# Designing a nanobody against an actinomycete ricin B lectin domain

The surface this nanobody covers is a patch of strands and loops on a ricin B lectin domain-containing protein from Actinomycetes. One loop presents a histidine followed by small and polar residues. The strands contribute a glutamate and more rings, while another loop offers a leucine and a tryptophan.

Target sequence: MVTATVGTGLASAPATAAAPSAETPSGFVAEPADVTAQSVQLRNRATHRCLEQSYGGATGHVFTAPCHGGTSQTWTWVGGGDFKSLRNLWSQECLDGTSATGRVYTLSCNNGGYQWWKMYANGQIGQYQSGHKLDSNWEGSVYLSPGNTGDYQKWF

Starting nanobody (VHH): QVQLQESGGGLVQAGSSLRLACAATGSSISDLVMGWYRQAPGKQRGMVAIILIRGITVYADSVKGRFTISRDNAKNTVYLQMNSLKPEDTATYYCHAELYPRGGIPRSPDIYWGQGTQVTVSS

Co-folded model of the target and the binder:
């Protein structure tokens, strides 16, 4: 992650929480111009938890958890269009979702519309294929929902 | 419990090279994401270089082409070769490790840090 606006001077050592990001100079223009070099944490505006991937069964498990600055919470916007893939640094897999069930997970990157996402000015992250928005809750679940006005569908 | 010990820091002139080493105990580095972060006075700790379990490397833009991360599984040690050093590379360099449990309920990794080694680059 290029140092983040909301960076807190963190270390993940026991005395201080995870190391993130407060170095900002080149990193705090939060726009999606060139995502091939851009790595970010995605924090939920309502819960302040970070989007994260871990191991799963046939697909990668996606959830939110307290932000720790590690590679499992680091996502890279990939591609040159308005909608881009979100690739997890740790797994190198891409964020994917099935709007019919609302499930969100990761899979091998396939450059398809189920793996294309756009972050809007209001903070929502929408999936190309469905138009639904990435959503979360205090339990850490991540899912796709129709757009609404709540902060649980907004990220920063 | 993973423990990390850095070595190899020092005071050098601009244009010089240094090689940092991070020896790990408590886990094989073949099971860890390993990397280097650095922190200069008054700044937040920032990523310098990461090597993933499968060997993929990622570098901060400011060090690409000058720094190389590598690992030696037999010595359980990760290295940072720093070439063409500049005064702006002056910082405390911290070894970083991430342990991802497999199986069971999916969860966040355990994060570990070394104590840091000072690199000072004079002009």

Numbering runs sequentially along each chain and follows no antibody scheme. Every verdict on binding here comes from a prediction, and the structures too are computed rather than measured.

At the start, the binder's CDR2 sets Ile50 against target Thr71, Leu52 and Ile56 against target Gln92, and Val58 against target Leu89. In CDR3, Glu98 and Tyr100 hydrogen bond to the loop carrying target Thr71, and Ser108 does so to target Glu52. Binder Pro106 and Pro109 rest on target His61 and His68, respectively. A script applies each trial's edits to the incumbent, meaning the best design so far.

## Trial 1: Y100R

The Y100R variant is predicted to bind more strongly than the starting design. In CDR3, Tyr100 hydrogen bonds to target Thr71 and the backbone of target Ser72, and lies against target Trp90. Arg100 keeps the tryptophan contact, bonds to target Ser72 and reaches target Tyr55. As the pose shifts, binder Leu52 moves from target Gln92 to target Trp90.

Arginine's long chain and flat, charged tip suit aromatic neighbours, which may explain the gain. Y100R is carried forward.

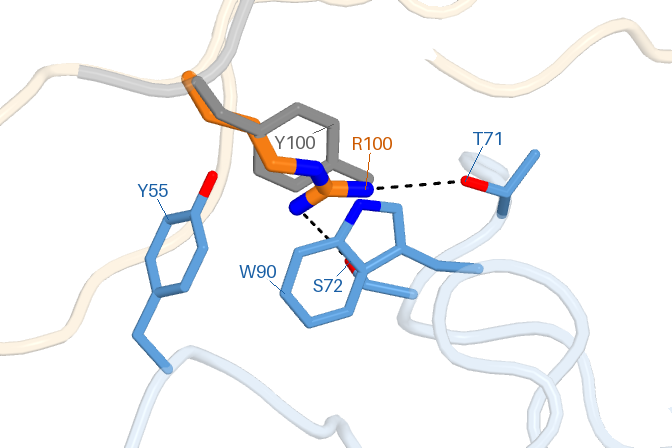
Y100R with the old binder laid onto the new pose, showing the old side chain in gray, the new one in orange, and target Tyr55, Thr71, Ser72 and Trp90 in blue. In every panel, a dashed line is a polar contact in that particular model; the discussion ignores those that don't recur across predictions.

## Trial 2: I105R

With I105R, predicted binding holds steady. Neither side chain at this CDR3 position keeps a lasting contact with the target, so the added charge probably has little to act on. A salt bridge appears between binder Arg38 and target Asp34 without evident benefit, and the incumbent stays.

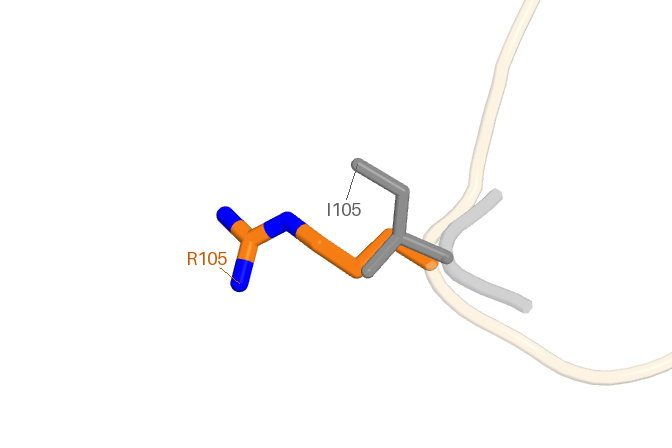
I105R, with no target residue near enough to be drawn.

## Trial 3: V58Y, E98F and P109V

Together, V58Y, E98F and P109V are highly unfavorable for predicted binding. In the incumbent, Val58 meets target Leu89, Pro109 meets target His68, and Glu98 bonds to both backbone and side chain of target Thr71. The variant cannot be placed reliably, so its contacts are unknown.

Phenylalanine cannot make glutamate's hydrogen bonds, which makes E98F a suspect, but either other edit could be responsible. All are dropped.

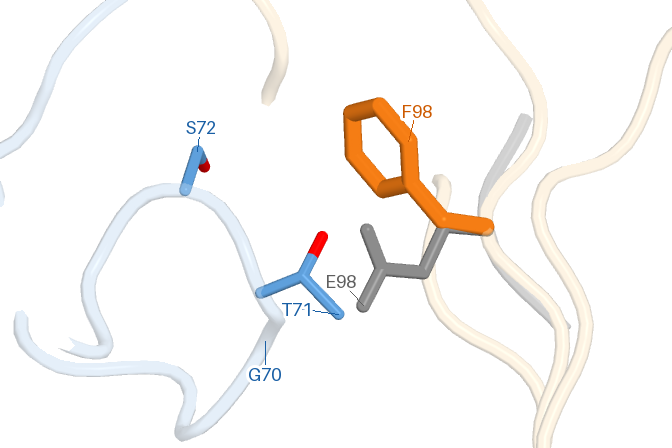
E98F with the variant laid onto the earlier pose, beside target Gly70, Thr71 and Ser72.

## Trial 4: P106G

Think of P106G as a neutral edit for modelled binding. In CDR3, the proline ring's contact with target His61 gives way to a glycine backbone hydrogen bond with target Ser54. The pose adjusts: binder Ile105 takes over target His61, and binder Pro101 and Pro109 meet target Tyr55. Meanwhile, Arg100 lets go of target Ser72 and Trp90. Gains and losses seem to cancel, and the edit is not kept.

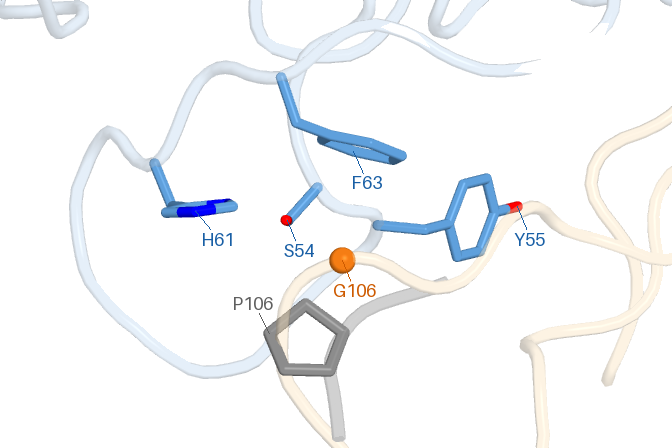
P106G with target Ser54, Tyr55, His61 and Phe63.

## Trial 5: I50P

The I50P form is expected to grip the target less tightly. Ile50 in CDR2 sits against target Thr71, whereas proline only grazes it. The shifted binder gains contacts through Tyr37, Met47 and Leu52, but Arg100 leaves target Tyr55.

Proline also restricts the backbone and removes its amide hydrogen, so local strain may add to the lost packing. Ile50 stays.

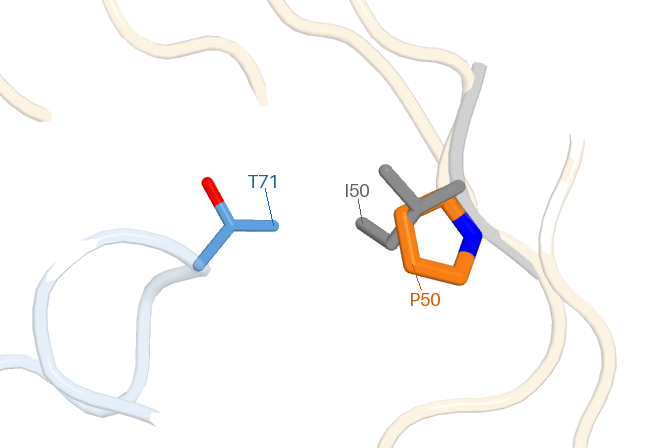
I50P beside target Thr71, with the old binder laid onto the new pose.

## Trial 6: I111Y

The I111Y variant is predicted to bind far more weakly than the incumbent. Ile111 in CDR3 leans on target His68, and with tyrosine there is no dependable pose to inspect. A long, rigid ring may simply not fit beside this target loop. The edit is discarded.

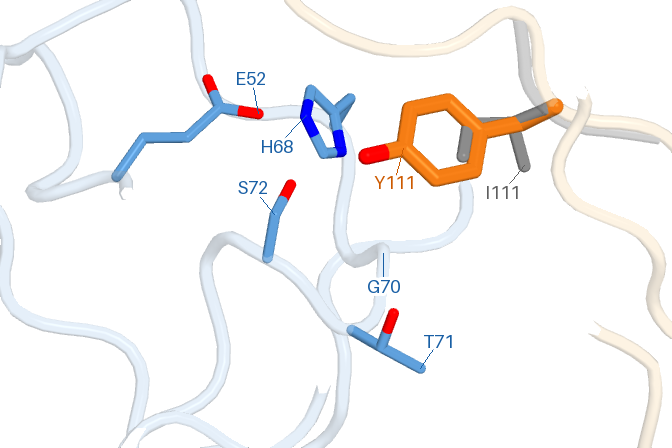
I111Y with the variant laid onto the earlier pose, near target Glu52, His68, Gly70, Thr71 and Ser72.

## Trial 7: S108D

With S108D, computed binding deteriorates sharply. Ser108 in CDR3 hydrogen bonds to target Glu52, but aspartate puts a negative charge next to that negative carboxylate. The pose moves, and binder Arg100, Pro106 and Ile111 lose target Tyr55, His61 and His68, respectively.

The likely cause is repulsion, with one mismatched charge unsettling much of CDR3. Serine is retained.

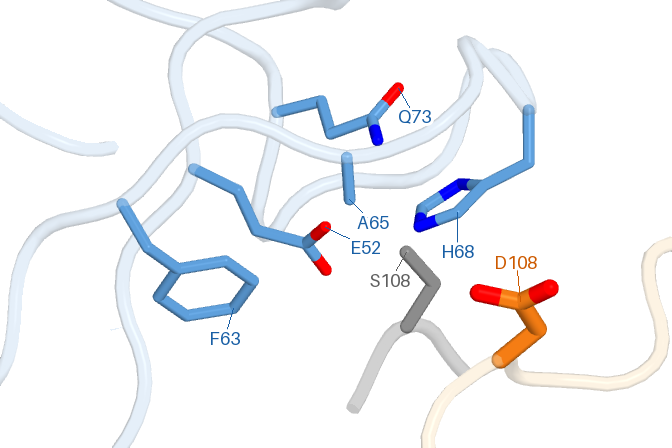
S108D with target Glu52, Phe63, Ala65, His68 and Gln73.

## Trial 8: R100Q, R107T and I111L

The CDR3 combination of R100Q, R107T and I111L is strongly unfavorable for predicted binding. Gln100 still lies against target Tyr55 and Trp90 but lacks arginine's bond to target Ser72. Thr107 loses the backbone hydrogen bond that Arg107 makes to target Ser54. Leu111 keeps target His68 and adds target Gly70.

Packing largely survives the shift in pose, so the lost hydrogen bonds or positive charges may matter. No single edit can be blamed, and none is kept.

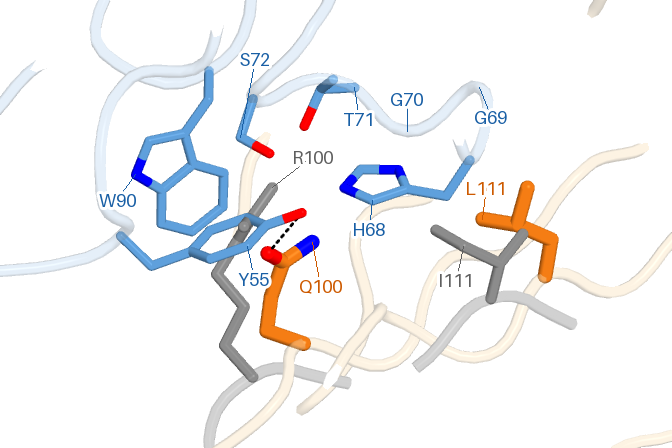
R100Q and I111L with target Tyr55, His68 through Ser72, and Trp90.

## Trial 9: I50V, I56L and V58A

Think of I50V, I56L and V58A together as an upgrade to predicted binding. Val50 preserves the contact with target Thr71. Leu56 reaches target Gln92, where the incumbent's Ile56 no longer has a steady partner. Ala58 keeps target Leu89 and adds target Ala4. In the new pose the framework joins in, with Tyr37 bonding to the backbone of target Gly69 and Met47 settling on target Leu89.

A trimmer, still hydrophobic CDR2 may let the binder seat more closely, though the credit belongs to the set. All three edits enter the incumbent.

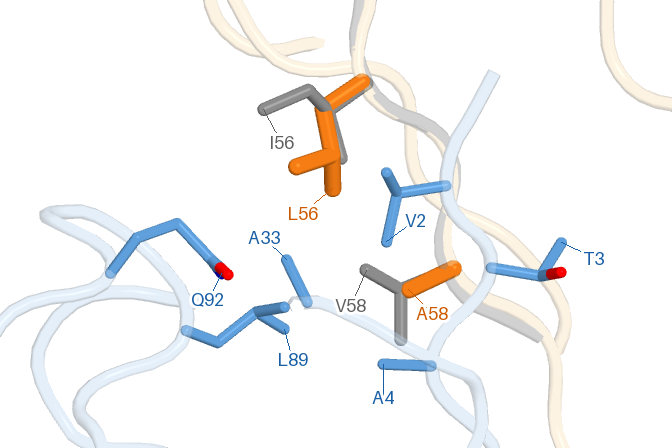
V58A and I56L with the old binder laid onto the new pose, near target residues including Ala4, Leu89 and Gln92.

## Trial 10: V33T, L52S and Y59F

The form carrying V33T, L52S and Y59F is modelled to hold the target far less tightly. In the incumbent, Leu52 in CDR2 rests on target Thr71 and Trp90, which Val33 in CDR1 just brushes. Binder Tyr59 skims target Thr3, Ala4 and Thr5.

The variant has no trustworthy pose. Losing hydrophobic cover beside the tryptophan is a plausible cause, but the edits are not separated. The incumbent stands.

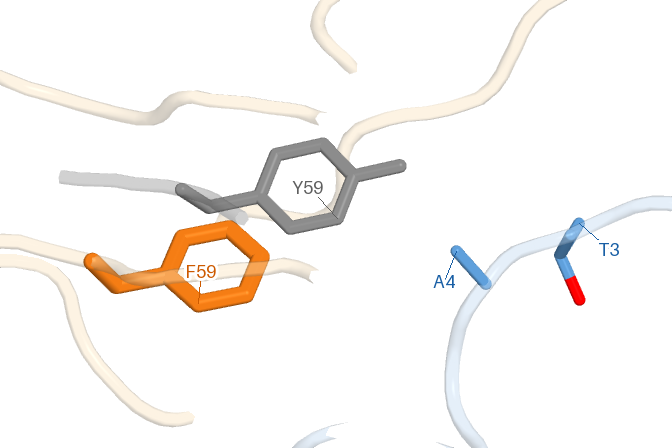
Y59F with target Thr3 and Ala4.

## Trial 11: T57F

The T57F variant is expected to show weaker binding. Thr57 in CDR2 makes only glancing contact with target Ala4, and phenylalanine finds no steady partner. The pose shifts and binder Met47 comes off target Leu89, so the added bulk seems to cost packing without supplying any. Threonine stays.

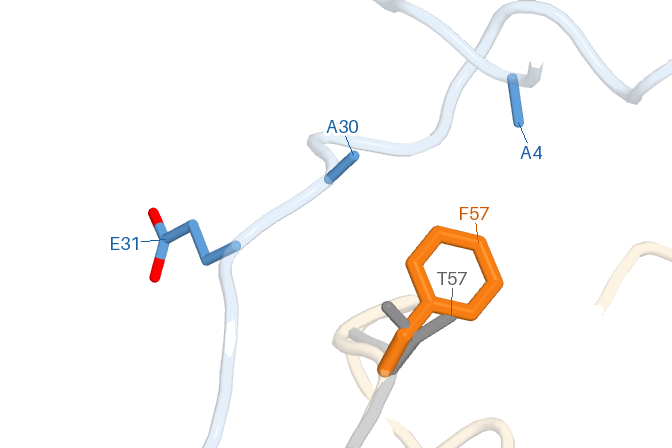
T57F with the old binder laid onto the new pose, near target Ala4, Ala30 and Glu31.

## Trial 12: P106G

With P106G on the current incumbent, predicted binding declines. Glycine again trades target His61 for a backbone bond to target Ser54, and Arg100 again loses target Ser72 and Trp90. Binder Val50 gains target Leu89, while binder Glu98 and Pro101 engage target Tyr55.

This time binder Ile105 does not pick up the histidine, which might explain the difference from trial 4. An edit that is neutral in one background can be costly in another. Proline stays.

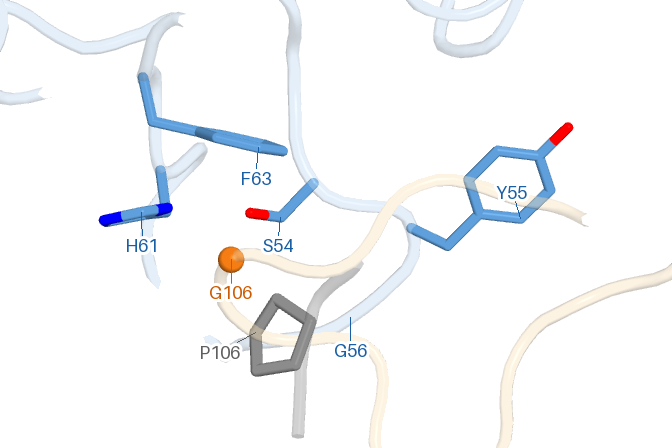
P106G with target Ser54, Tyr55, Gly56, His61 and Phe63.

## Trial 13: V33N

V33N is very unfavorable for computed binding. Both side chains at this CDR1 position only brush target Thr71 and Trp90, so direct contacts explain little. However, the pose shifts and binder Arg100 loses target Ser72 and Trp90. Valine may support the neighbouring CDR3 in a way a polar amide cannot. The edit is rejected.

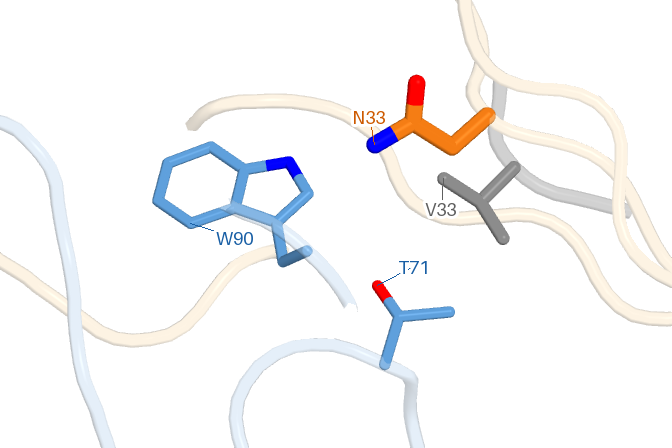
V33N with target Thr71 and Trp90.

## Trial 14: P106L

Think of P106L as neutral for predicted binding. Leucine lies against target His61 as proline does, suggesting that either nonpolar side chain can serve. In the shifted pose, Arg100 bonds to the backbone of target Gln53 and binder Ile105 meets target Tyr55, without a net gain. The incumbent is unchanged.

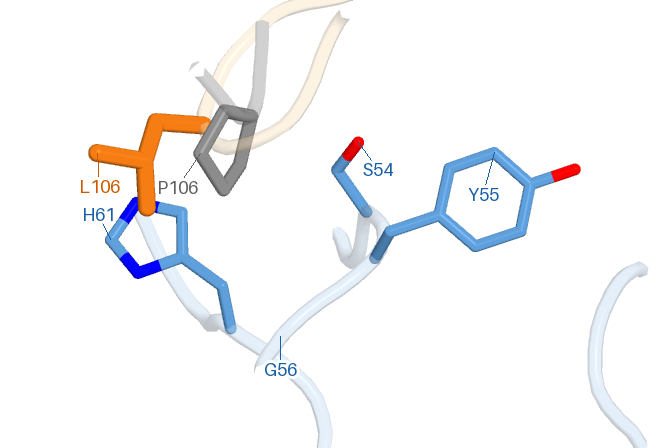
P106L with target Ser54, Tyr55, Gly56 and His61.

## Trial 15: R100H

The R100H form is predicted to grip the target more tightly. Arg100 bonds to target Ser72 and rests on target Trp90. After a shift in pose, His100 gives up the serine and both contacts and hydrogen bonds to the tryptophan.

A compact ring that can donate or accept a hydrogen bond may fit this spot better than a flexible chain. R100H is carried forward.

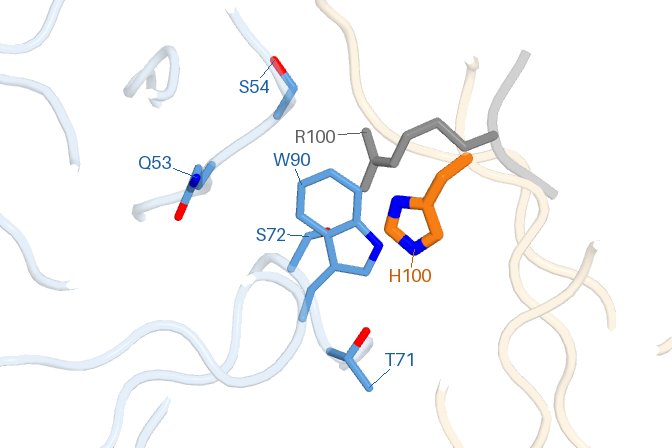
R100H with target Gln53, Ser54, Thr71, Ser72 and Trp90.

## Trial 16: A58L

The A58L variant is expected to bind on par with the incumbent. Ala58 in CDR2 now only grazes target Leu89, and leucine restores fuller contact as the pose shifts. The contacts do not explain why this brings no benefit. Alanine stays.

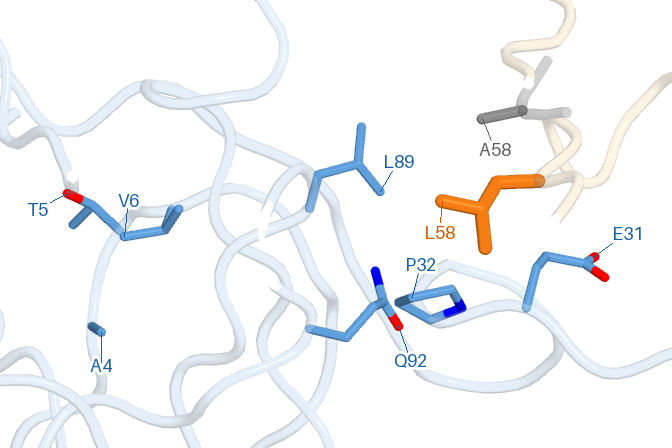
A58L with target residues including Ala4, Val6, Pro32, Leu89 and Gln92.

## The resulting design

The best design overall carries I50V, I56L, V58A and Y100H. It is predicted to bind far better than the start, and its interface is modelled with confidence.

Final sequence: QVQLQESGGGLVQAGSSLRLACAATGSSISDLVMGWYRQAPGKQRGMVAVILIRGLTAYADSVKGRFTISRDNAKNTVYLQMNSLKPEDTATYYCHAELHPRGGIPRSPDIYWGQGTQVTVSS

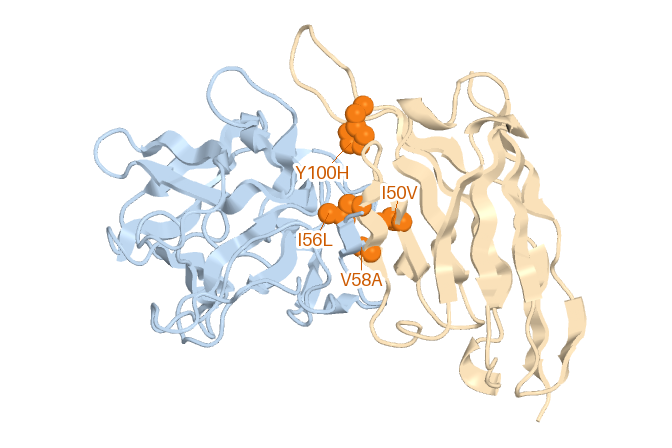
The final complex, with the target in pale blue, the binder in pale orange, and side chains that differ from the start as orange spheres.

## What this target wants

The predictions favor a CDR3 that combines hydrogen bonds with nonpolar packing. Glu98 pairs with target Thr71, and a small, neutral Ser108 with target Glu52. Position 100 does best with histidine against target Trp90. Binder Pro106 (or leucine) covers target His61, while Pro109 and Ile111 cover target His68. The backbones of binder Gly103 and Gly104 bond to target Tyr55.

In CDR2, they favor modest aliphatic side chains: Val50 and Leu52 around target Thr71 and Trp90, Leu56 at target Gln92, and alanine or leucine at 58 near target Leu89. Framework Tyr37 and Met47 extend the interface to target Gly69 and Leu89.

They argue most strongly against aspartate at binder position 108, tyrosine at 111 and asparagine at 33, even though 33 hardly meets the target. Proline at 50 and phenylalanine at 57 are also disfavored, and glycine at 106 is neutral at best.